# A nanobody against elongation factor 1-beta

The target was elongation factor 1-beta from Thermoplasmata.

Target sequence: MAEIYSVYELFPDGDSADVATIAAAVAKAVPAGVEVKKTEVREHVFGLKKVYAEFLLNADDEMIGSKLEDALSGIEGVGSIECVSSTNV

Starting nanobody, numbered sequentially along the chain: QVQLVESGGGLVQAGGSLRLSCAASGIIFKNYNMAWYRQDPGKQRALVARISTTGRTKYDDSVKGRFTISRDNAKNTVHLQMNSLKPEDTAVYYCNALNIREAEEYWGQGTQVTVSS

Folding the sequences together gives this model.
């Protein structure tokens, strides 16, 4: 079984007050083959906030990374995402 | 060089309308959340309306139903349609551009809106 441990940051689309709602939506948004290991609301810069999330991906699906990114970008209130790290485990 | 240039302010009687415009240059406009803020003398700027990169809008409760924010990414402009104006809408209005991920924020110089009773 091939597994990837990925870390993402999700940035709100202009209202950091909704960041907790975005964080709560992550677990429901992930595709099959992705396990959510951690979600947190973190400080960004200048009082802005972001969602930090860690995932375990079943890399037997070679499209799993793009499926995850599509799902995260589709969460209501997310303006952008960034993959911070991605590691084979 | 980034510039945000507001226009469309002025003097209008209560019940009237104004359309504010903000022209942006020096940024990749589609990547910025755009907003209008107002400032009363001696106070901090307060959000009036915003429109996100994906088109989501938010309004201060005092302007809901009267003001409409819109953006035109092809022309690099954001607008505030101000209807049913009241004397309490009198303020300096500022255009704001914010890229949250990059933490880049820019302000215009402001345009005066004065609503007479």
């Amino acid at each position: 079984m091939a597994e990837i441990y990925s870390v993402y940051e999700l940035f709100p689309d202009g209202d950091s007050a909704d960041v907790a709602t975005i964080a709560a939506a992550v677990a429901k948004a992930v595709p099959a083959g992705v396990e959510v290991k951690k979600t947190e609301v973190r400080e960004h810069v200048f009082g802005l906030k972001k969602v930090y999330a860690e995932f375990l991906l079943n890399a037997d699906d070679e499209m799993i990374g793009s499926k995850l990114e599509d799902a995260l970008s589709g969460i209501e209130g997310v303006g952008s995402i960034e993959c911070v790290s991605s590691t084979n485990v | 060089q980034v510039q945000l240039v507001e226009s469309g302010g002025g003097l209008v009687q209560a019940g009237g309308s104004l359309r504010l415009s903000c022209a942006a240059s020096g940024i990749i406009f589609k990547n910025y959340n755009m907003a209008w803020y107002r400032q009363d003398p001696g106070k901090q700027r307060a959000l009036v309306a915003r429109i996100s990169t994906t088109g989501r809008t938010k309004y201060d409760d005092s302007v809901k139903g009267r003001f409409t924010i819109s953006r035109d990414n092809a022309k690099n402009t954001v607008h505030l349609q101000m209807n049913s104006l009241k004397p309490e809408d009198t303020a300096v209005y500022y255009c704001n551009a914010l890229n949250i991920r990059e933490a880049e924020e820019y302000w215009g110089q402001g345009t005066q809106v004065t609503v007479s009773s």

All structures and binding effects here are computed estimates that only experiments could confirm.

## CDR2 and the target's acidic loop

The first variant, R56G, removed a CDR2 arginine that formed salt bridges with the target's Asp13 and Asp18. Carrying this edit, the binder was predicted to attach less firmly, and the starting design remained the running best. No reliable pose emerged. Glycine offers no charge to pair with aspartate and makes a loop more flexible, and either effect could have contributed.

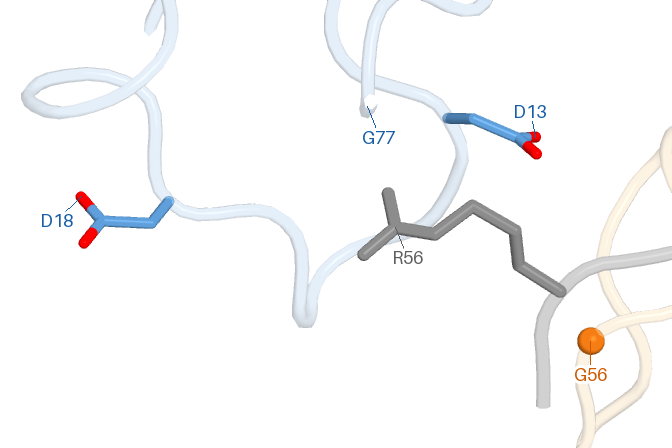
R56G near the target's Asp13 and Asp18, with the old side chain gray, the new one orange and target residues blue. Throughout, dashed lines are the polar contacts of just the one model drawn; a bond that most other predictions lack is treated as absent in the text.

In S52N/T54K/K58H, the original Ser52 and Thr54 both hydrogen-bonded to the target's Asp13, while Lys58 grazed its Asp15. When these edits were introduced, the modelled complex was about as tight as before, and they were not kept. Asn52 held Asp13 and added a bond to its backbone, but Lys54 made only faint contact and His58 nothing lasting. With other contacts shifting too, gains and losses may have cancelled.

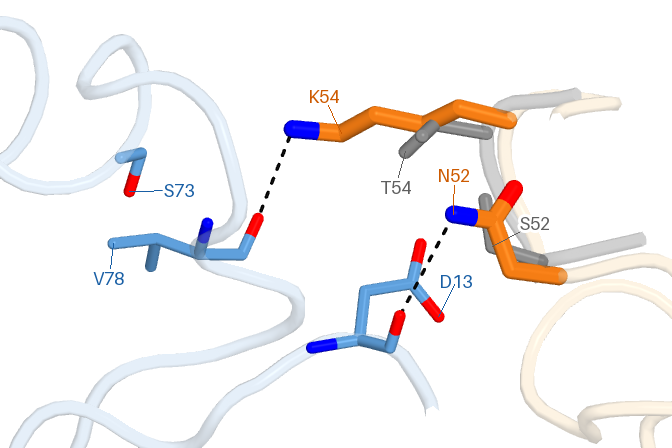
S52N and T54K beside the target's Asp13, Ser73 and Val78.

## CDR3 and the flanks of the interface

T54K/I100L/A103E again replaced Thr54, along with two CDR3 residues: Ile100, which lay against the target's Phe11, Pro12 and Gly14, and Ala103, against its Val45 and Phe46. With the running best as the baseline, these edits raised predicted affinity, and all three were carried forward. Lys54 now lay along the target's Asp13 and Gly79 and hydrogen-bonded to the backbones of its Ser73 and Val78. Leu100 traded Gly14 for the target's His44 and Leu48, keeping a backbone bond to His44, and Glu103 rested on His44 and Val45. The binder's Leu98 and Glu105 also met Phe46. Broader packing plausibly helped, though no single edit could be credited.

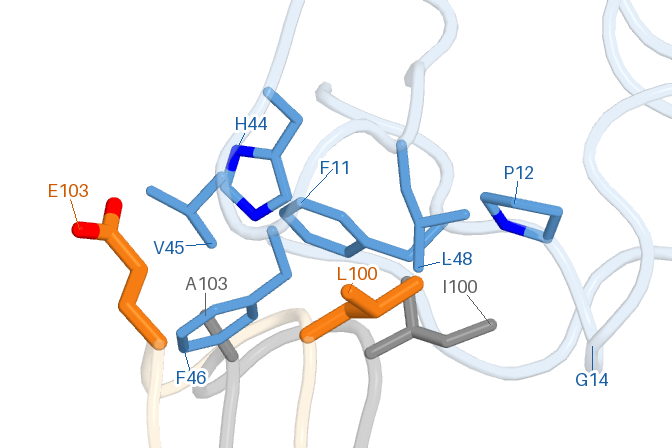
I100L and A103E among the target's Phe11, Pro12, His44, Val45 and Leu48.

N31D/T53E/E105A changed Asn31, which had no stable contact, Thr53, which brushed the target's Asp13 and Gly79, and Glu105, which leaned on its Phe46. Should the binder carry these edits, its affinity was expected to fall, so they were dropped. Asp31 and Glu53 engaged little, and Ala105 still touched Phe46. The binder's Arg101 lost a hydrogen bond to the backbone of the target's Ile81, which may have contributed.

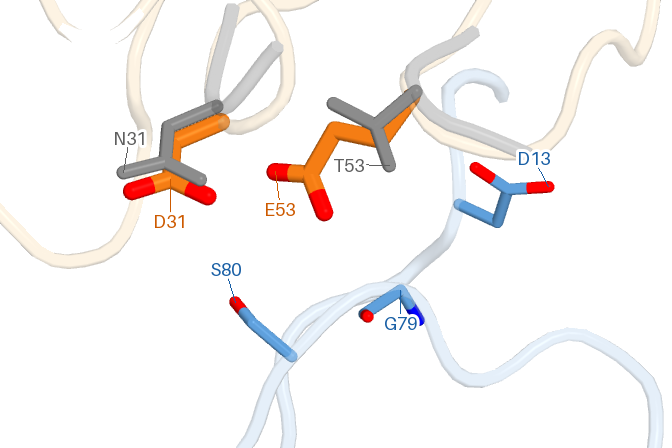
T53E and N31D with the target's Asp13, Gly79 and Ser80.

K54E/R56M/E104K altered Lys54, with its bonds to the target backbone, Arg56, then paired with the target's Asp18, and Glu104, at the fringe of its Phe46. This variant was predicted to be a far weaker binder than the running best and had no dependable pose. Removing two positive charges and adding a negative one beside an acidic loop was a likely cause.

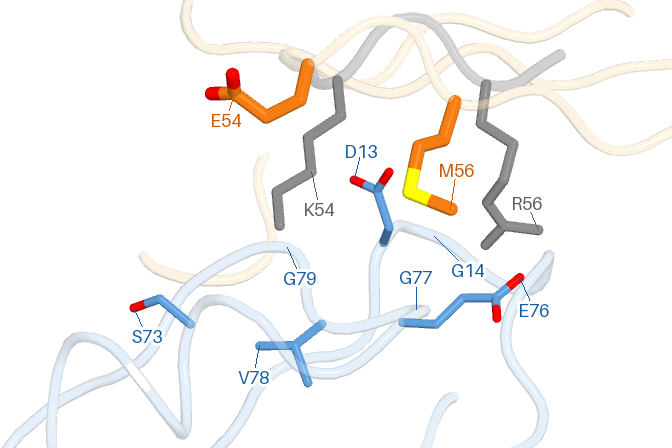
R56M and K54E near the target's Asp13, Ser73, Glu76 and Val78.

E104V changed only the glutamate that skimmed the target's Phe46. Carrying it, the binder was predicted to attach less firmly, and it was set aside. Valine made equally little contact, so the contacts did not explain the loss.

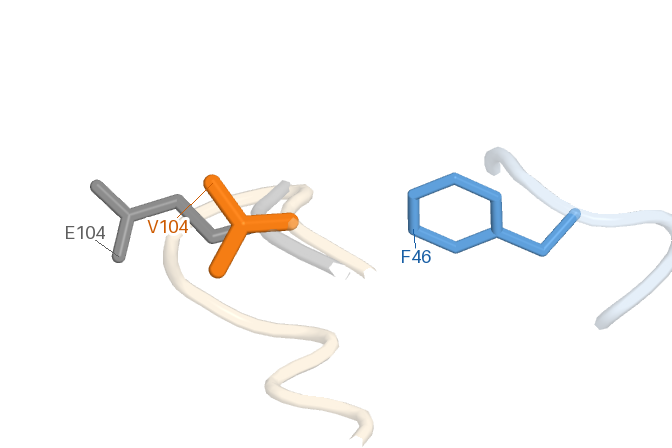
E104V beside the target's Phe46.

N31D/N33S/T53E revisited the unengaged Asn31 and the lightly engaged Thr53, and added Asn33, which grazed the target's Asp13. When these edits were introduced, the modelled complex was tighter, and it became the running best. Asp31 still had no steady partner, and Ser33 brushed the target's Gly14. Glu53 hydrogen-bonded to the Gly14 backbone, despite sitting near the like charge of Asp13. N31D and T53E had fared worse alongside E105A, so context mattered: the smaller Ser33 may have let the loops settle, or keeping Glu105 may have counted.

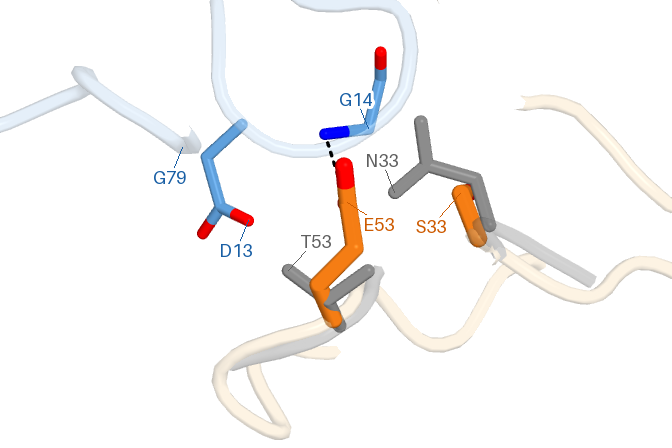
T53E and N33S with the target's Asp13, Gly14 and Gly79.

## Contacts across CDR2 and CDR3

R50H/K54R/L100T replaced Arg50, salt-bridged to the target's Asp15, the backbone-binding Lys54, and Leu100, seated among the target's Phe11, Pro12, His44 and Leu48. Against the running best, these edits sharply lowered predicted affinity and left no credible pose. Histidine is short and mostly neutral, and threonine is small and partly polar, so a salt bridge and hydrophobic packing probably suffered together.

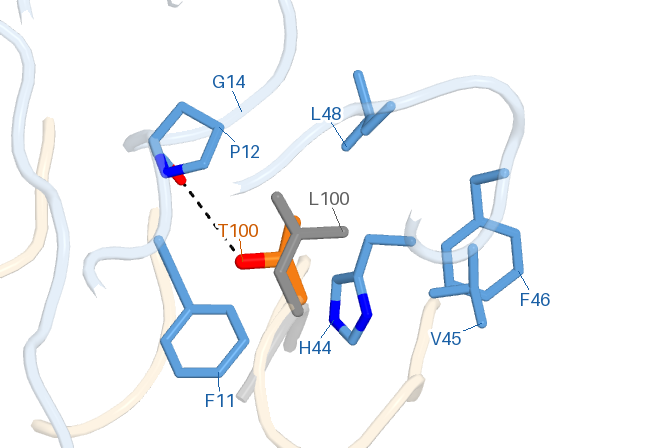
L100T among the target's Phe11, Pro12, His44 and Leu48.

R50L/R56K/E103Y changed Arg50 again, plus Arg56, now only skimming the target's Asp13 and Gly77, and Glu103, on its His44 and Val45. With these edits, the binder's affinity was expected to fall, and the running best stood. Leu50 touched the target's Gly14 but not Asp15, Lys56 stayed marginal, and Tyr103 had the same partners as glutamate. The missing salt bridge was a plausible cause, though Arg101 also lost its bond to the target's Ile81.

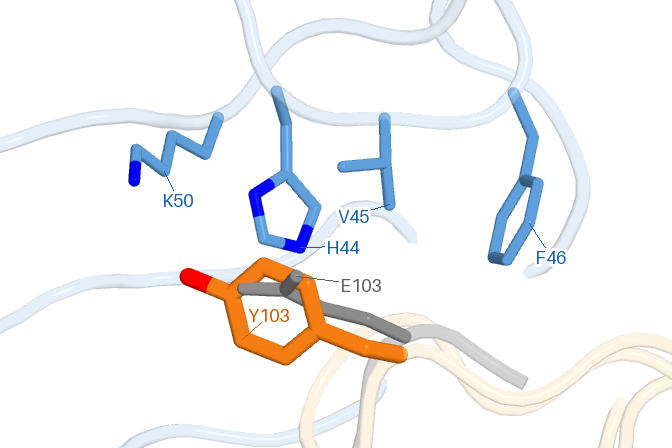
E103Y beside the target's His44, Val45 and Phe46.

S52T/R56K/R101S altered Ser52, bonded to the target's Asp13, the lightly engaged Arg56, and Arg101, which lay on the target's Phe11 and Glu82 and bonded to its Ile81 backbone. The variant was predicted to bind far more weakly than the running best and could not be placed with confidence. Serine lacks arginine's reach, and threonine's extra methyl group may have crowded Asp13.

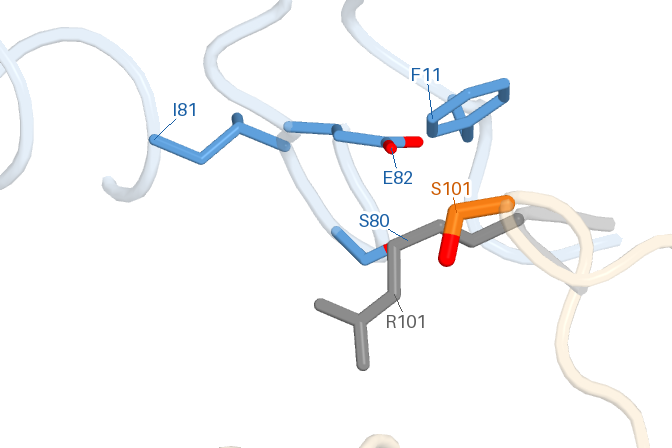
R101S near the target's Phe11, Ile81 and Glu82.

K54S/L98E/L100Y replaced Lys54, which reached the target's Ser73 and Val78, Leu98, on its Phe46, and Leu100, in the neighbouring hydrophobic patch. Carrying these edits, the binder was predicted to attach far less firmly, with no trustworthy pose. A shortened residue at 54, a charge against an aromatic ring at 98 and extra bulk at 100 could each have hurt.

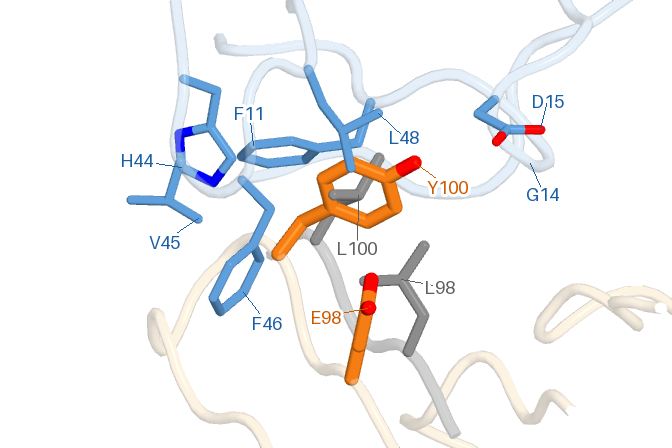
L100Y and L98E near the target's Phe11, His44, Phe46 and Leu48.

E53Q/K54M/R56H removed three CDR2 charges: Glu53, bonded to the target's Gly14, Lys54, bonded to its Ser73 and Val78, and the peripheral Arg56. When these edits were introduced, the modelled complex was much weaker. Gln53 and Met54 made no lasting contact, His56 only grazed the target's Asp13, and Ser52 lost its bond to that aspartate. Methionine has much of lysine's length but no amino group, suggesting that the polar tip mattered.

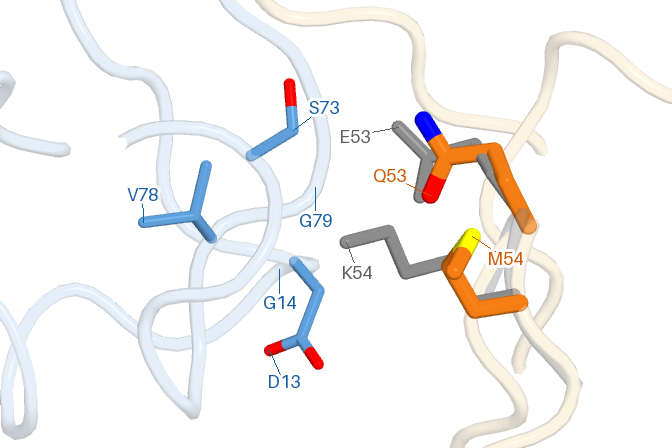
K54M and E53Q with the target's Asp13, Gly14, Ser73 and Val78.

R56L/R101Q/E105A changed Arg56 near the target's Asp13, Arg101 on its Phe11 and Glu82, and Glu105 on its Phe46. Relative to the running best, these edits greatly lowered predicted affinity, and no convincing pose was found. Losing two arginines may have cost attraction to this acidic surface.

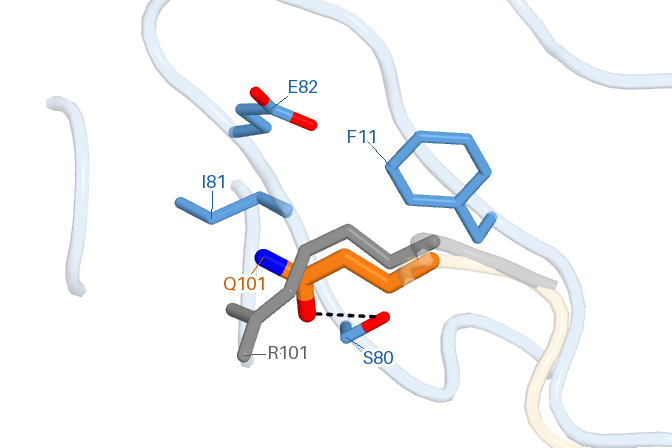
R101Q near the target's Phe11, Ile81 and Glu82.

## Around the target's Phe46

L98M exchanged a single leucine that rested on the target's Phe46. Should the binder carry it, its affinity was expected to rise greatly, and this variant became the running best. Met98 touched both Phe46 and the target's Leu48, while the binder's Leu100 gained contact with Phe46. The longer, unbranched and flexible side chain probably filled the hydrophobic patch more completely.

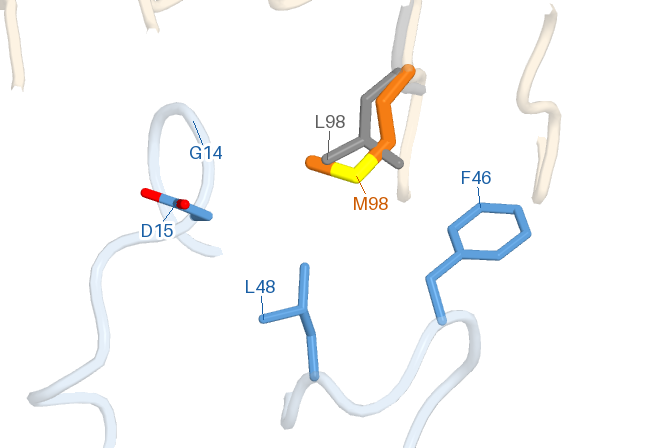
L98M beside the target's Phe46 and Leu48.

S33N/R50N/E103T altered Ser33, which brushed the target's Gly14, Arg50, paired with its Asp15, and Glu103, on its His44 and Val45. This variant was predicted to be a far weaker binder than the running best. Asn33 made only light contact, Asn50 offered Asp15 a hydrogen bond in place of the salt bridge, and Thr103 kept only Val45. Glu53 also lost Gly14 and Met98 lost Leu48, suggesting that both sides of the interface loosened.

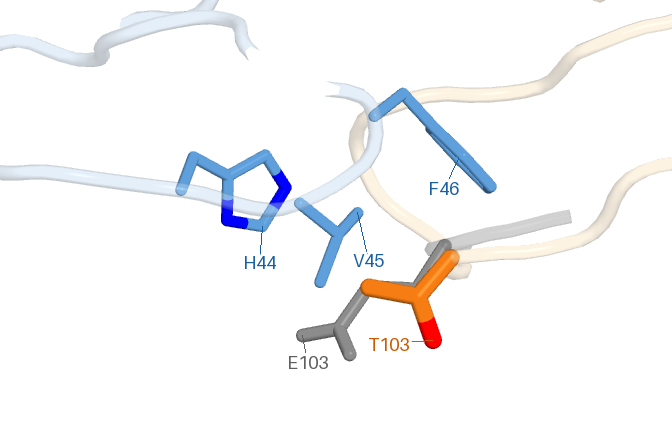
E103T with the target's His44, Val45 and Phe46.

S52V/M98I/E105D replaced Ser52, bonded to the target's Asp13, Met98, spanning its Phe46 and Leu48, and Glu105, also on Phe46. Carrying these edits, the binder was predicted to attach much less firmly. Asp105 still met Phe46, but Val52 could not hydrogen-bond to Asp13, Ile98 missed Leu48, and Glu53 lost its bond to the target's Gly14. The missing hydroxyl and shorter hydrophobic reach were both likely costs.

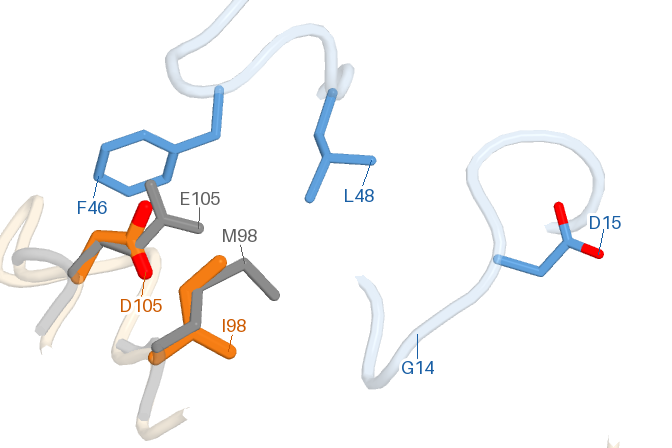
M98I and E105D near the target's Phe46 and Leu48.

## The target surface around binder position 100

R50I/R56P/L100I changed the arginines then salt-bridged to the target's Asp15 and Asp13, and the leucine touching its Phe11, Pro12, His44, Phe46 and Leu48. When these edits were introduced, the complex was predicted to be far weaker and had no reliable pose. Isoleucine had been accommodated at 100 in the starting design, so the lost charges, or proline's constraint on the loop, were likelier causes.

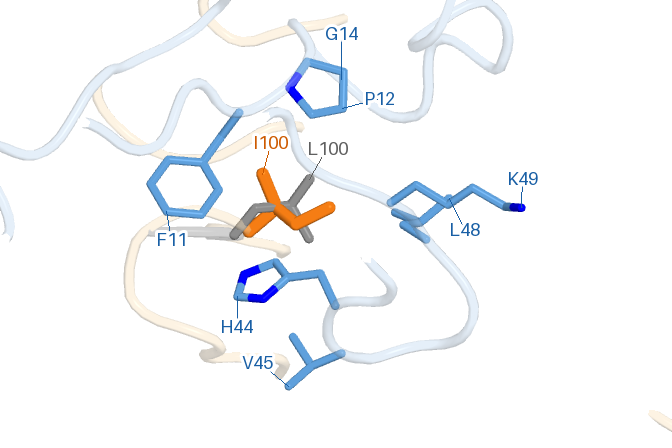
L100I, laid onto the earlier design's pose, among the target's Phe11, Pro12, His44 and Leu48.

L100Y changed only that central leucine. With the running best as the baseline, it sharply lowered predicted affinity, leaving no dependable pose. A rigid ring with a polar hydroxyl probably did not fit the space that leucine occupied.

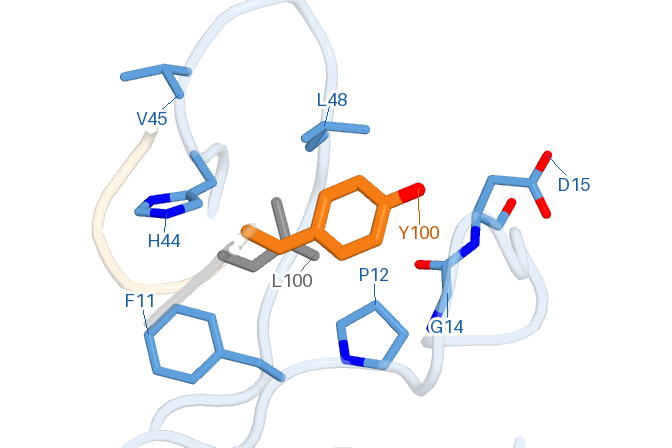
L100Y among the target's Phe11, Pro12, His44 and Leu48.

K54G/L100F/E105F replaced Lys54, bonded to the target's Asp13 and Val78, Leu100 in the hydrophobic patch, and Glu105 on the target's Phe46. With these edits, affinity was expected to fall steeply, and no credible pose emerged. Phenylalanine may have been too bulky at 100, as tyrosine seemed to be, but removing the Lys54 side chain could also explain the result.

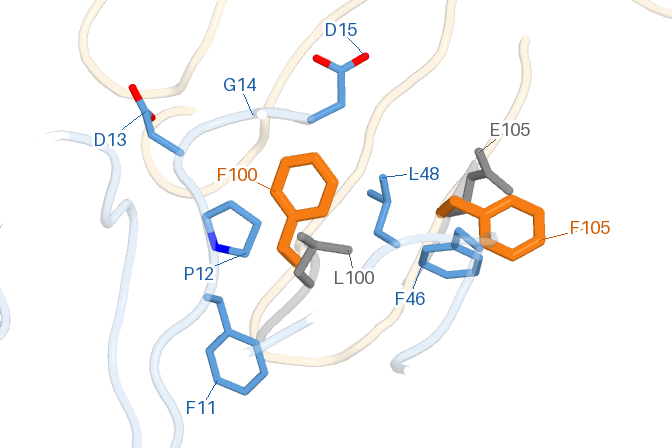
L100F and E105F, laid onto the earlier design's pose, near the target's Phe11, Phe46 and Leu48.

## The whole interface

The best design was the L98M variant, carrying N31D/N33S/T53E/T54K/L98M/I100L/A103E relative to the start. It was predicted to bind far more strongly than the starting nanobody, with a confidently modelled interface.

Final sequence: QVQLVESGGGLVQAGGSLRLSCAASGIIFKDYSMAWYRQDPGKQRALVARISEKGRTKYDDSVKGRFTISRDNAKNTVHLQMNSLKPEDTAVYYCNAMNLREEEEYWGQGTQVTVSS

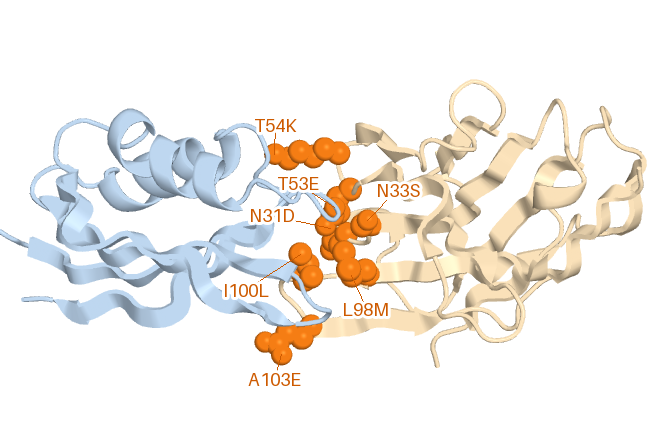
The final complex, with the target pale blue, the binder pale orange and side chains that differ from the start as orange spheres.

The predictions favored a polar, mostly positive CDR2 against the target's acidic loop. Arg50 and Lys58 paired with the target's Asp15, and Arg56 with its Asp13. Position 52 suited a small hydrogen-bonding side chain facing Asp13, while Glu53 and Lys54 bonded to the target backbone at Gly14 and Val78.

In CDR3, the predictions favored flexible, nonaromatic hydrophobic side chains: methionine at 98 over the target's Phe46 and Leu48, and leucine at 100 among those residues and its Phe11, Pro12 and His44. Long side chains lined the edges, with Arg101 on the target's Phe11 and Glu82, Glu103 on its His44 and Val45, and Glu105 on its Phe46.

The predictions disfavored removing positive charge at 50, 54, 56 or 101, placing a ring at 100, and shortening or charging position 98. Most of that evidence came from combined edits. The firmest lessons came from single edits, which favored methionine over leucine at 98 and argued against glycine at 56, tyrosine at 100 and valine at 104.